The target was a transcriptional regulator of the ArsR family.

Target sequence: MPEDLDRVWKALGDETRRSILDFLRDGPRTTTEIVAQFPQLSRFGVMKHIDVLREASLILTREQGRQRINTLNAVPIQQIYERWVSRYEGFWASTLLRIRDDAEPASAPEDPPRSTDPEDP

Starting minibinder sequence: MSLREILEEAVKTLESMLSPYSQGDKDSDRMIALAEKLEKVDPEHFDEVGGFLEGLFASHDKEEKRKSIRKMKKKLEKALQ

The predicted pose of the binder on its target:
Amino acid sequence: MPEDLDRVWKALGDETRRSILDFLRDGPRTTTEIVAQFPQLSRFGVMKHIDVLREASLILTREQGRQRINTLNAVPIQQIYERWVSRYEGFWASTLLRIRDDAEPASAPEDPPRSTDPEDP
Amino acid sequence: MSLREILEEAVKTLESMLSPYSQGDKDSDRMIALAEKLEKVDPEHFDEVGGFLEGLFASHDKEEKRKSIRKMKKKLEKALQ
């Protein structure tokens, strides 16, 4: 279990692999479609990234005829969210209330969705 | 790079991949770059190395990967002689 999360973190640590996952959010894609979407990568580079993502269970690959179809598996991402991100939501809510202390505390939103979390630079 | 230089670097990279101190992703990236250079100068060896890389990235078995690496290394060493 912890070993599986380590592989997920390593897989997510690469910008290209995150972009591949974003491309898969809209639906399943063949390996050929992924290669076409990332022209800065060779076919082999794409296959290497797919291998890493598959080993982390972030994608599922199935063969259909002569093609390989890749599908996003969001379960490991949900596991990271539940284990790590949800732990820190209370901290951010407290920080937001201090920033907004010009307003009545009872009228302030206490815990908005993650939409108030700035994207890392 | 000449054909000989490409093959020599490929052998060194395959040897590094078999080492207990393998650099993982860096060795894979180097092999990919060498295969791309090989495509321009020796399409026959490019077909063989490309097939090796495709099998390597499709395999789930570490010992199968290592056996494939050893086999490719020997083939390229023979081509250098």

All structures and changes in binding described here were computed, not measured, and reflect how a model judged each variant's interface.

## Variant 1: E36L

The swap E36L replaced Glu36, in the binder's second helix, which formed a hydrogen bond with target Ser42. Predicted affinity was lower than for the starting design, and the variant could not be placed reliably on the target. A leucine side chain cannot accept a hydrogen bond, so losing the link to Ser42 was a likely cause.

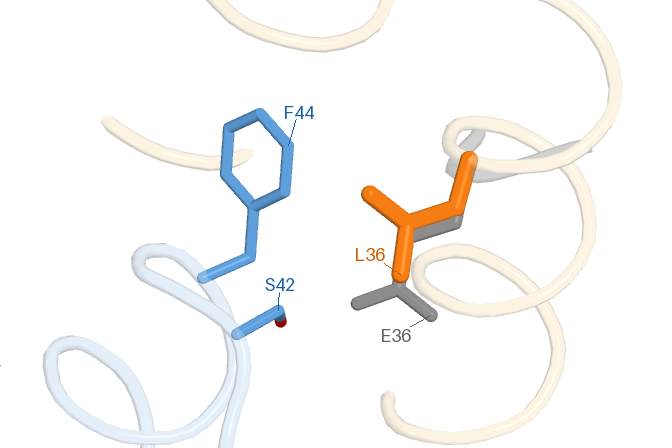
E36L laid onto the earlier pose near target Ser42 and Phe44, with the old side chain in gray, the new one in orange and target residues in blue. These views use one predicted model apiece and draw its polar contacts as dashes; the description keeps to bonds found in a majority of the models.

## Variant 2: F57Y/K65E

Binder Phe57, in the third helix, lay against target Met47, Lys48 and Asp51, and its backbone hydrogen-bonded to Arg54. Binder Lys65, in the fourth helix, formed salt bridges with target Asp51 and Glu55. Together, F57Y/K65E ranked lower than the starting design and gave no dependable binding geometry. Glutamate at position 65 would face acidic partners and probably repel them, although the hydroxyl added at position 57 may also have contributed.

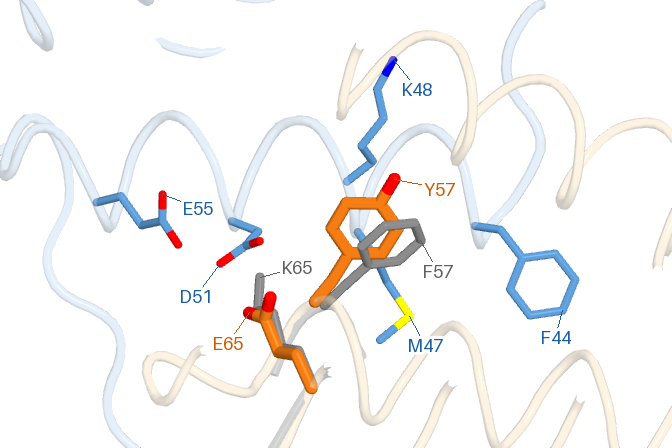
F57Y/K65E laid onto the earlier pose, with target Phe44, Met47, Lys48, Asp51 and Glu55.

## Variant 3: L53Y/F57E

L53Y/F57E changed binder Leu53, which rested on target Phe44, along with Phe57, one helical turn away beside target Met47 and Lys48. The pair was expected to reduce affinity, and its position on the target was uncertain. Glutamate would put a charge near target Asp51 in place of a nonpolar ring, while tyrosine might crowd Phe44. Either could have been responsible.

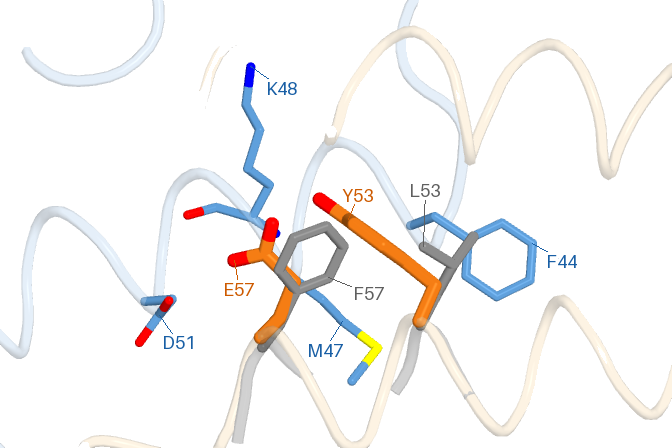
L53Y/F57E laid onto the earlier pose, with target Phe44, Met47, Lys48 and Asp51.

## Variant 4: S59N

Binder Ser59, in the loop after the third helix, only grazed target Asp51. With S59N, the design scored below the starting sequence, and no reliable arrangement of the complex emerged. So faint an original contact did not explain the result.

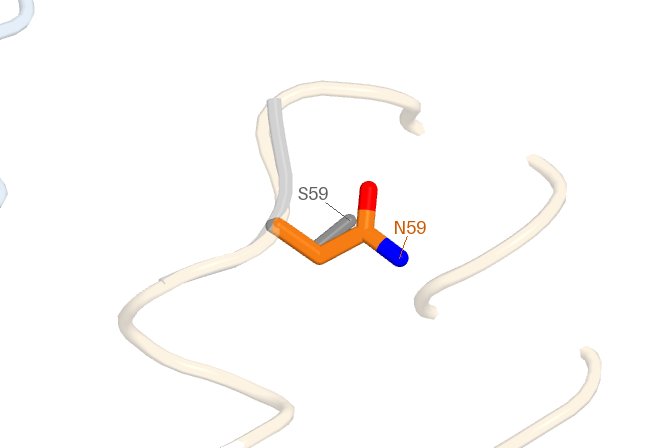
S59N laid onto the earlier pose, with no target residue close enough to be drawn.

## Variant 5: E36L/K65R

Here the replacement of binder Glu36, the hydrogen-bond partner of target Ser42, was combined with a swap at Lys65, which paired with target Asp51 and Glu55. E36L/K65R ranked lower than the starting design, and its placement was unresolved. Arginine kept the positive charge but did not rescue E36L. Since that swap had already been unfavorable alone, little could be learned about arginine itself.

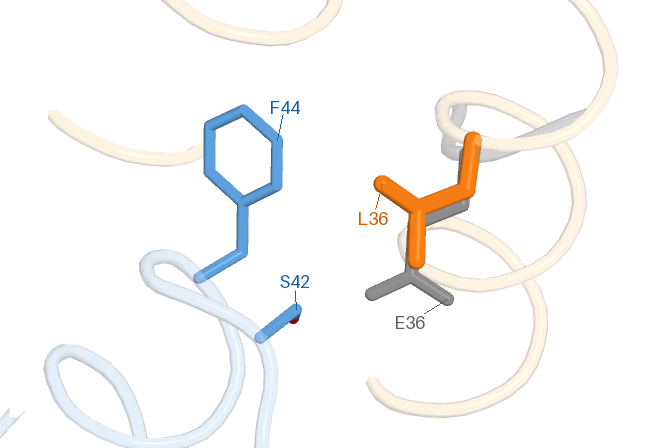
The E36L swap of this variant laid onto the earlier pose, with target Ser42 and Phe44.

## Variant 6: A58D

A58D introduced an acid at binder Ala58, a third-helix residue in marginal contact with target Arg54 and Arg68. Predicted affinity was essentially unchanged, and the swap was not kept. Asp58 did form a salt bridge with Arg68. The attraction may have been offset by the cost of stripping water from the charges, or by exchanging a good helix former for a poor one.

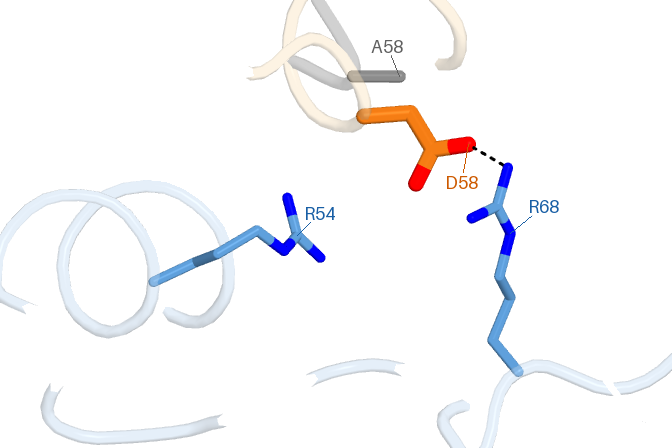
A58D with target Arg54 and Arg68.

## Variant 7: L53W/E54Y

Binder Leu53 touched target Phe44, while its neighbor Glu54 formed a salt bridge with target Arg43 and lay against Phe44 and Met47. Making both aromatic, in L53W/E54Y, gave a lower predicted affinity. The model could not settle on a bound position. Tyrosine would give up the charge pairing with Arg43, and tryptophan may have been too bulky beside Phe44, but their effects could not be separated.

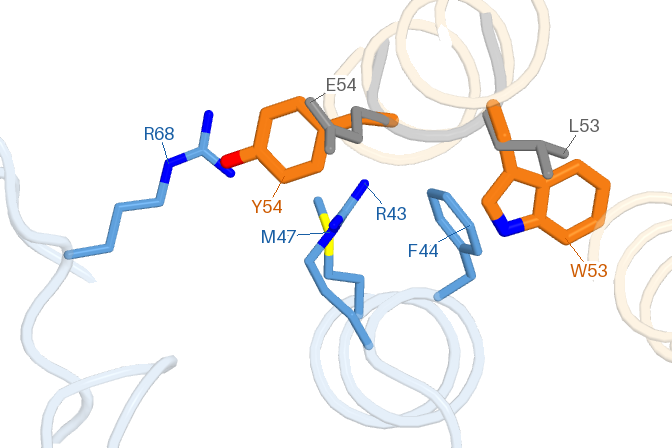
L53W/E54Y laid onto the earlier pose, with target Arg43, Phe44, Met47 and Arg68.

## Variant 8: S2N/E48I

S2N/E48I altered binder Ser2, near the amino terminus, and binder Glu48, in the third helix, neither of which had a steady contact with the target. The variant scored above the starting sequence and became the working design. Asn2 and Ile48 made no persistent contact either, so the contacts did not account for the gain. An indirect effect on the binder's fold was possible, through either swap or both.

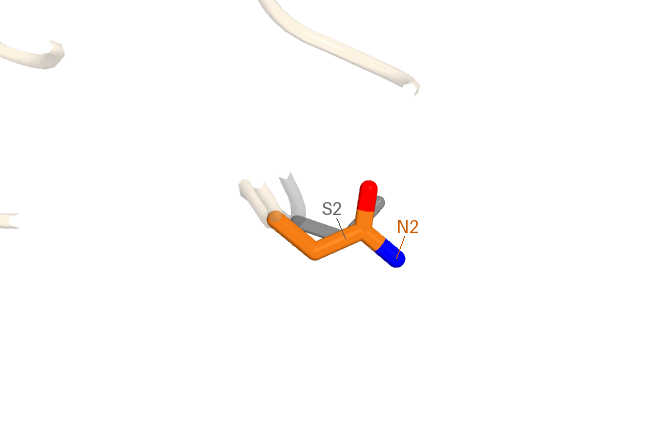
S2N with the old binder laid onto the new pose and no target residue close enough to be drawn.

## Variant 9: H60D/D61N

In the loop between the binder's third and fourth helices, His60 leaned on target Arg54, whereas Asp61 had no lasting target contact. H60D/D61N was expected to enhance affinity, and both swaps were carried into the working design. Asp60 only brushed Arg54, and Asn61 still had no steady partner. The pair in effect moved a negative charge to the position facing the arginine, which may have helped, though neither swap was tested alone.

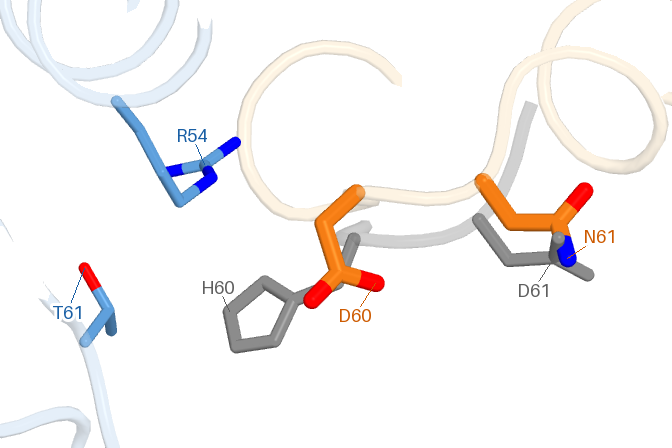
H60D/D61N with target Arg54 and Thr61.

## Variant 10: D25E

D25E added a methylene group to binder Asp25, a second-helix residue that just reached target Arg17 and Val52. Predicted affinity was far higher, and this variant became the working design. Glu25 formed salt bridges with target Arg17 and Lys48 and also lay along the Lys48 side chain. Because the charge was the same, the benefit probably came from reach, with the longer side chain bringing its carboxylate up to the basic groups.

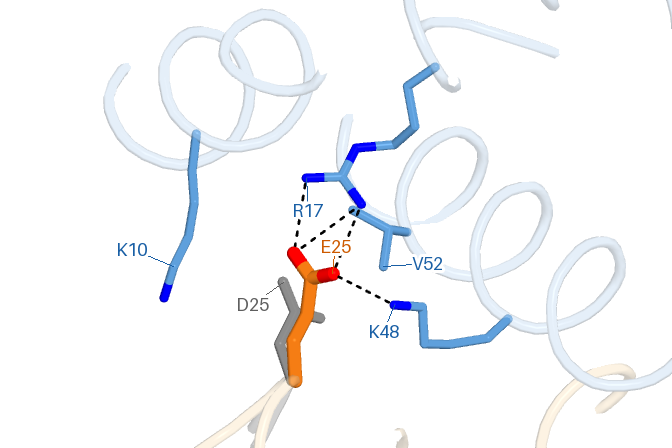
D25E with target Lys10, Arg17, Lys48 and Val52.

## Variant 11: E25T

E25T put a short, neutral side chain in place of binder Glu25, the partner of target Arg17 and Lys48. It ranked lower than the working design. Thr25 still rested against Lys48, but the salt bridges were gone, and binder Ser28 also lost its contact with that lysine. Simple contact with Lys48 was apparently no substitute for a well-placed negative charge.

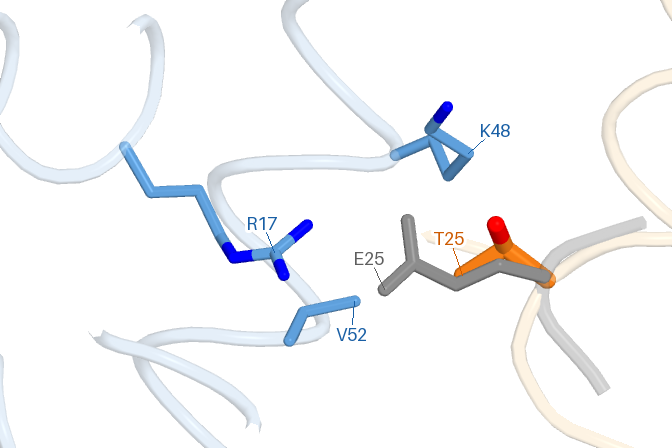
E25T with target Arg17, Lys48 and Val52.

## Variant 12: L56R

Binder Leu56, in the third helix, made only glancing contact with target Asp51. The swap L56R was expected to reduce affinity relative to the working design. Arg56 remained at the fringe of Asp51 and formed no salt bridge despite its opposite charge. The contacts left the decline unexplained, although the leucine may have supported the binder's own packing.

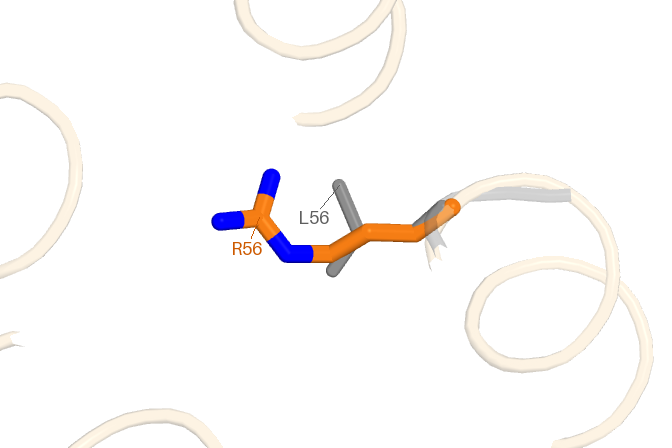
L56R with no target residue close enough to be drawn.

## Variant 13: F57K/K65N

F57K/K65N replaced the binder's phenyl ring against target Met47, Lys48 and Asp51, together with the lysine that paired with Asp51 and Glu55. The variant scored far below the working design and lacked a trustworthy bound geometry. Lys57 would bring a positive charge near target Lys48 and Arg54, and neutral Asn65 could form no salt bridge. Both changes plausibly contributed, in unknown proportions.

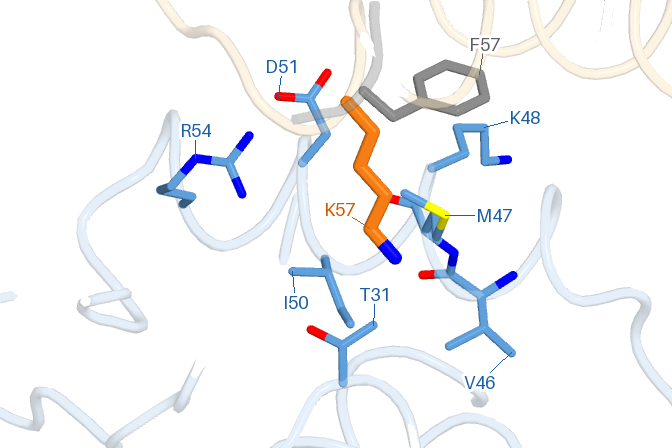
The F57K swap laid onto the earlier pose, with target residues including Met47, Lys48, Asp51 and Arg54.

## Variant 14: E25S/E36K

E25S/E36K removed acids from the binder's second helix: Glu25, paired with target Arg17 and Lys48, and Glu36, hydrogen-bonded to target Ser42. Predicted affinity fell far below that of the working design. Ser25 made a hydrogen bond to Lys48 but no salt bridge, and Lys36 found no stable partner. Earlier single swaps at each position had been unfavorable, suggesting that both losses mattered here.

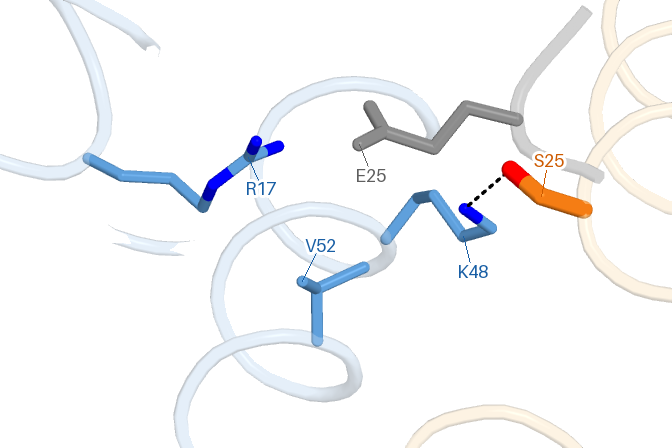
The E25S swap with target Arg17, Lys48 and Val52.

## Variant 15: G50M

Binder Gly50, in the third helix, lightly touched target Phe44. G50M, which gave it a long nonpolar side chain, ranked far lower than the working design, and the binder's placement became uncertain. Glycine probably left room for the Phe44 ring to settle among binder Ile32, Phe46 and Leu53, and methionine may have obstructed that space.

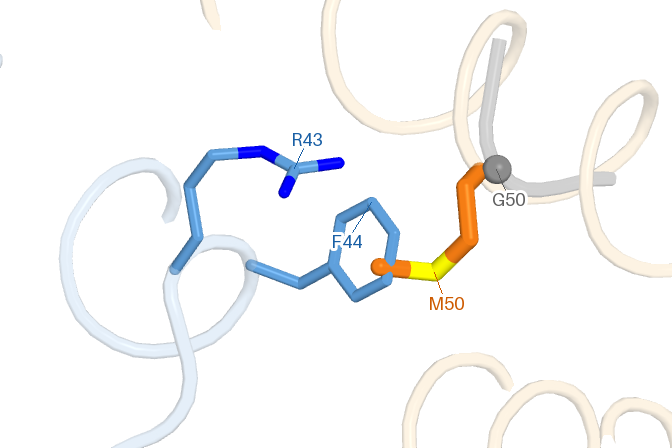
G50M laid onto the earlier pose, with target Arg43 and Phe44.

## Variant 16: E25R/E54D

Binder Glu25 formed salt bridges with target Arg17 and Lys48, and Glu54 paired with target Arg43 while touching Phe44 and Met47. E25R/E54D was expected to reduce affinity greatly, and no reliable complex was obtained. Arginine at position 25 would probably repel the groups that glutamate had attracted. The shorter Asp54 might also have fallen short of Arg43, although its share could not be isolated.

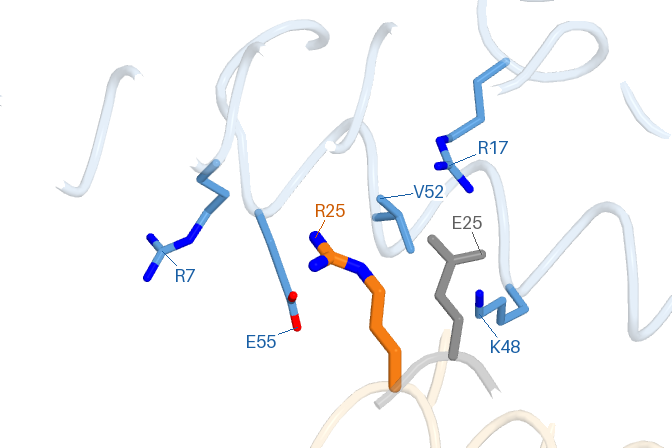
The E25R swap laid onto the earlier pose, with target Arg7, Arg17, Lys48, Val52 and Glu55.

## The final design and the target's preferences

The best design was variant 10, which carried S2N/D25E/E48I/H60D/D61N and ranked far higher than the starting sequence. Its interface was predicted with confidence, and in this final model binder Asp60 formed a salt bridge with target Arg54.

Final sequence: MNLREILEEAVKTLESMLSPYSQGEKDSDRMIALAEKLEKVDPEHFDIVGGFLEGLFASDNKEEKRKSIRKMKKKLEKALQ

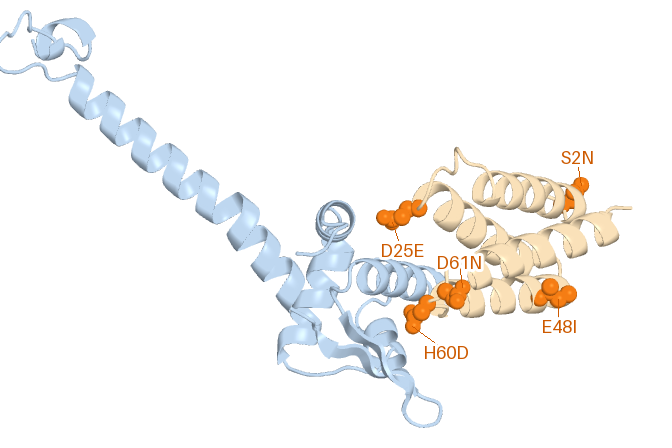
The final complex, with the target in pale blue, the binder in pale orange and the side chains that differ from the start as orange spheres.

The predictions favored a snug nonpolar center ringed by complementary charges. Binder Ile32, Phe46, Leu53 and Glu54 surrounded target Phe44, with glycine at position 50 apparently leaving room for it, while binder Phe57 covered target Met47 and Lys48. Around this center, the clearest preference was for glutamate at position 25, long enough to reach target Arg17 and Lys48. The favored design also presented acids at position 29 to Lys48, at 54 to Arg43 and at 60 to Arg54, along with Glu36 to accept a hydrogen bond from Ser42. The target's acidic Asp51 and Glu55 were met by binder Lys65.

The predictions argued against shortening, neutralizing or reversing the charge of binder Glu25, removing the acid at position 36, filling position 50 with a large side chain, or introducing Arg56 or Asn59. Variants that altered Leu53, Glu54, Phe57 or Lys65 also ranked lower, though always with another swap present. An added salt bridge to target Arg68 brought no clear gain, so the predictions favored reinforcing the charge pairing at Arg17 and Lys48 while leaving the fit around Phe44 intact.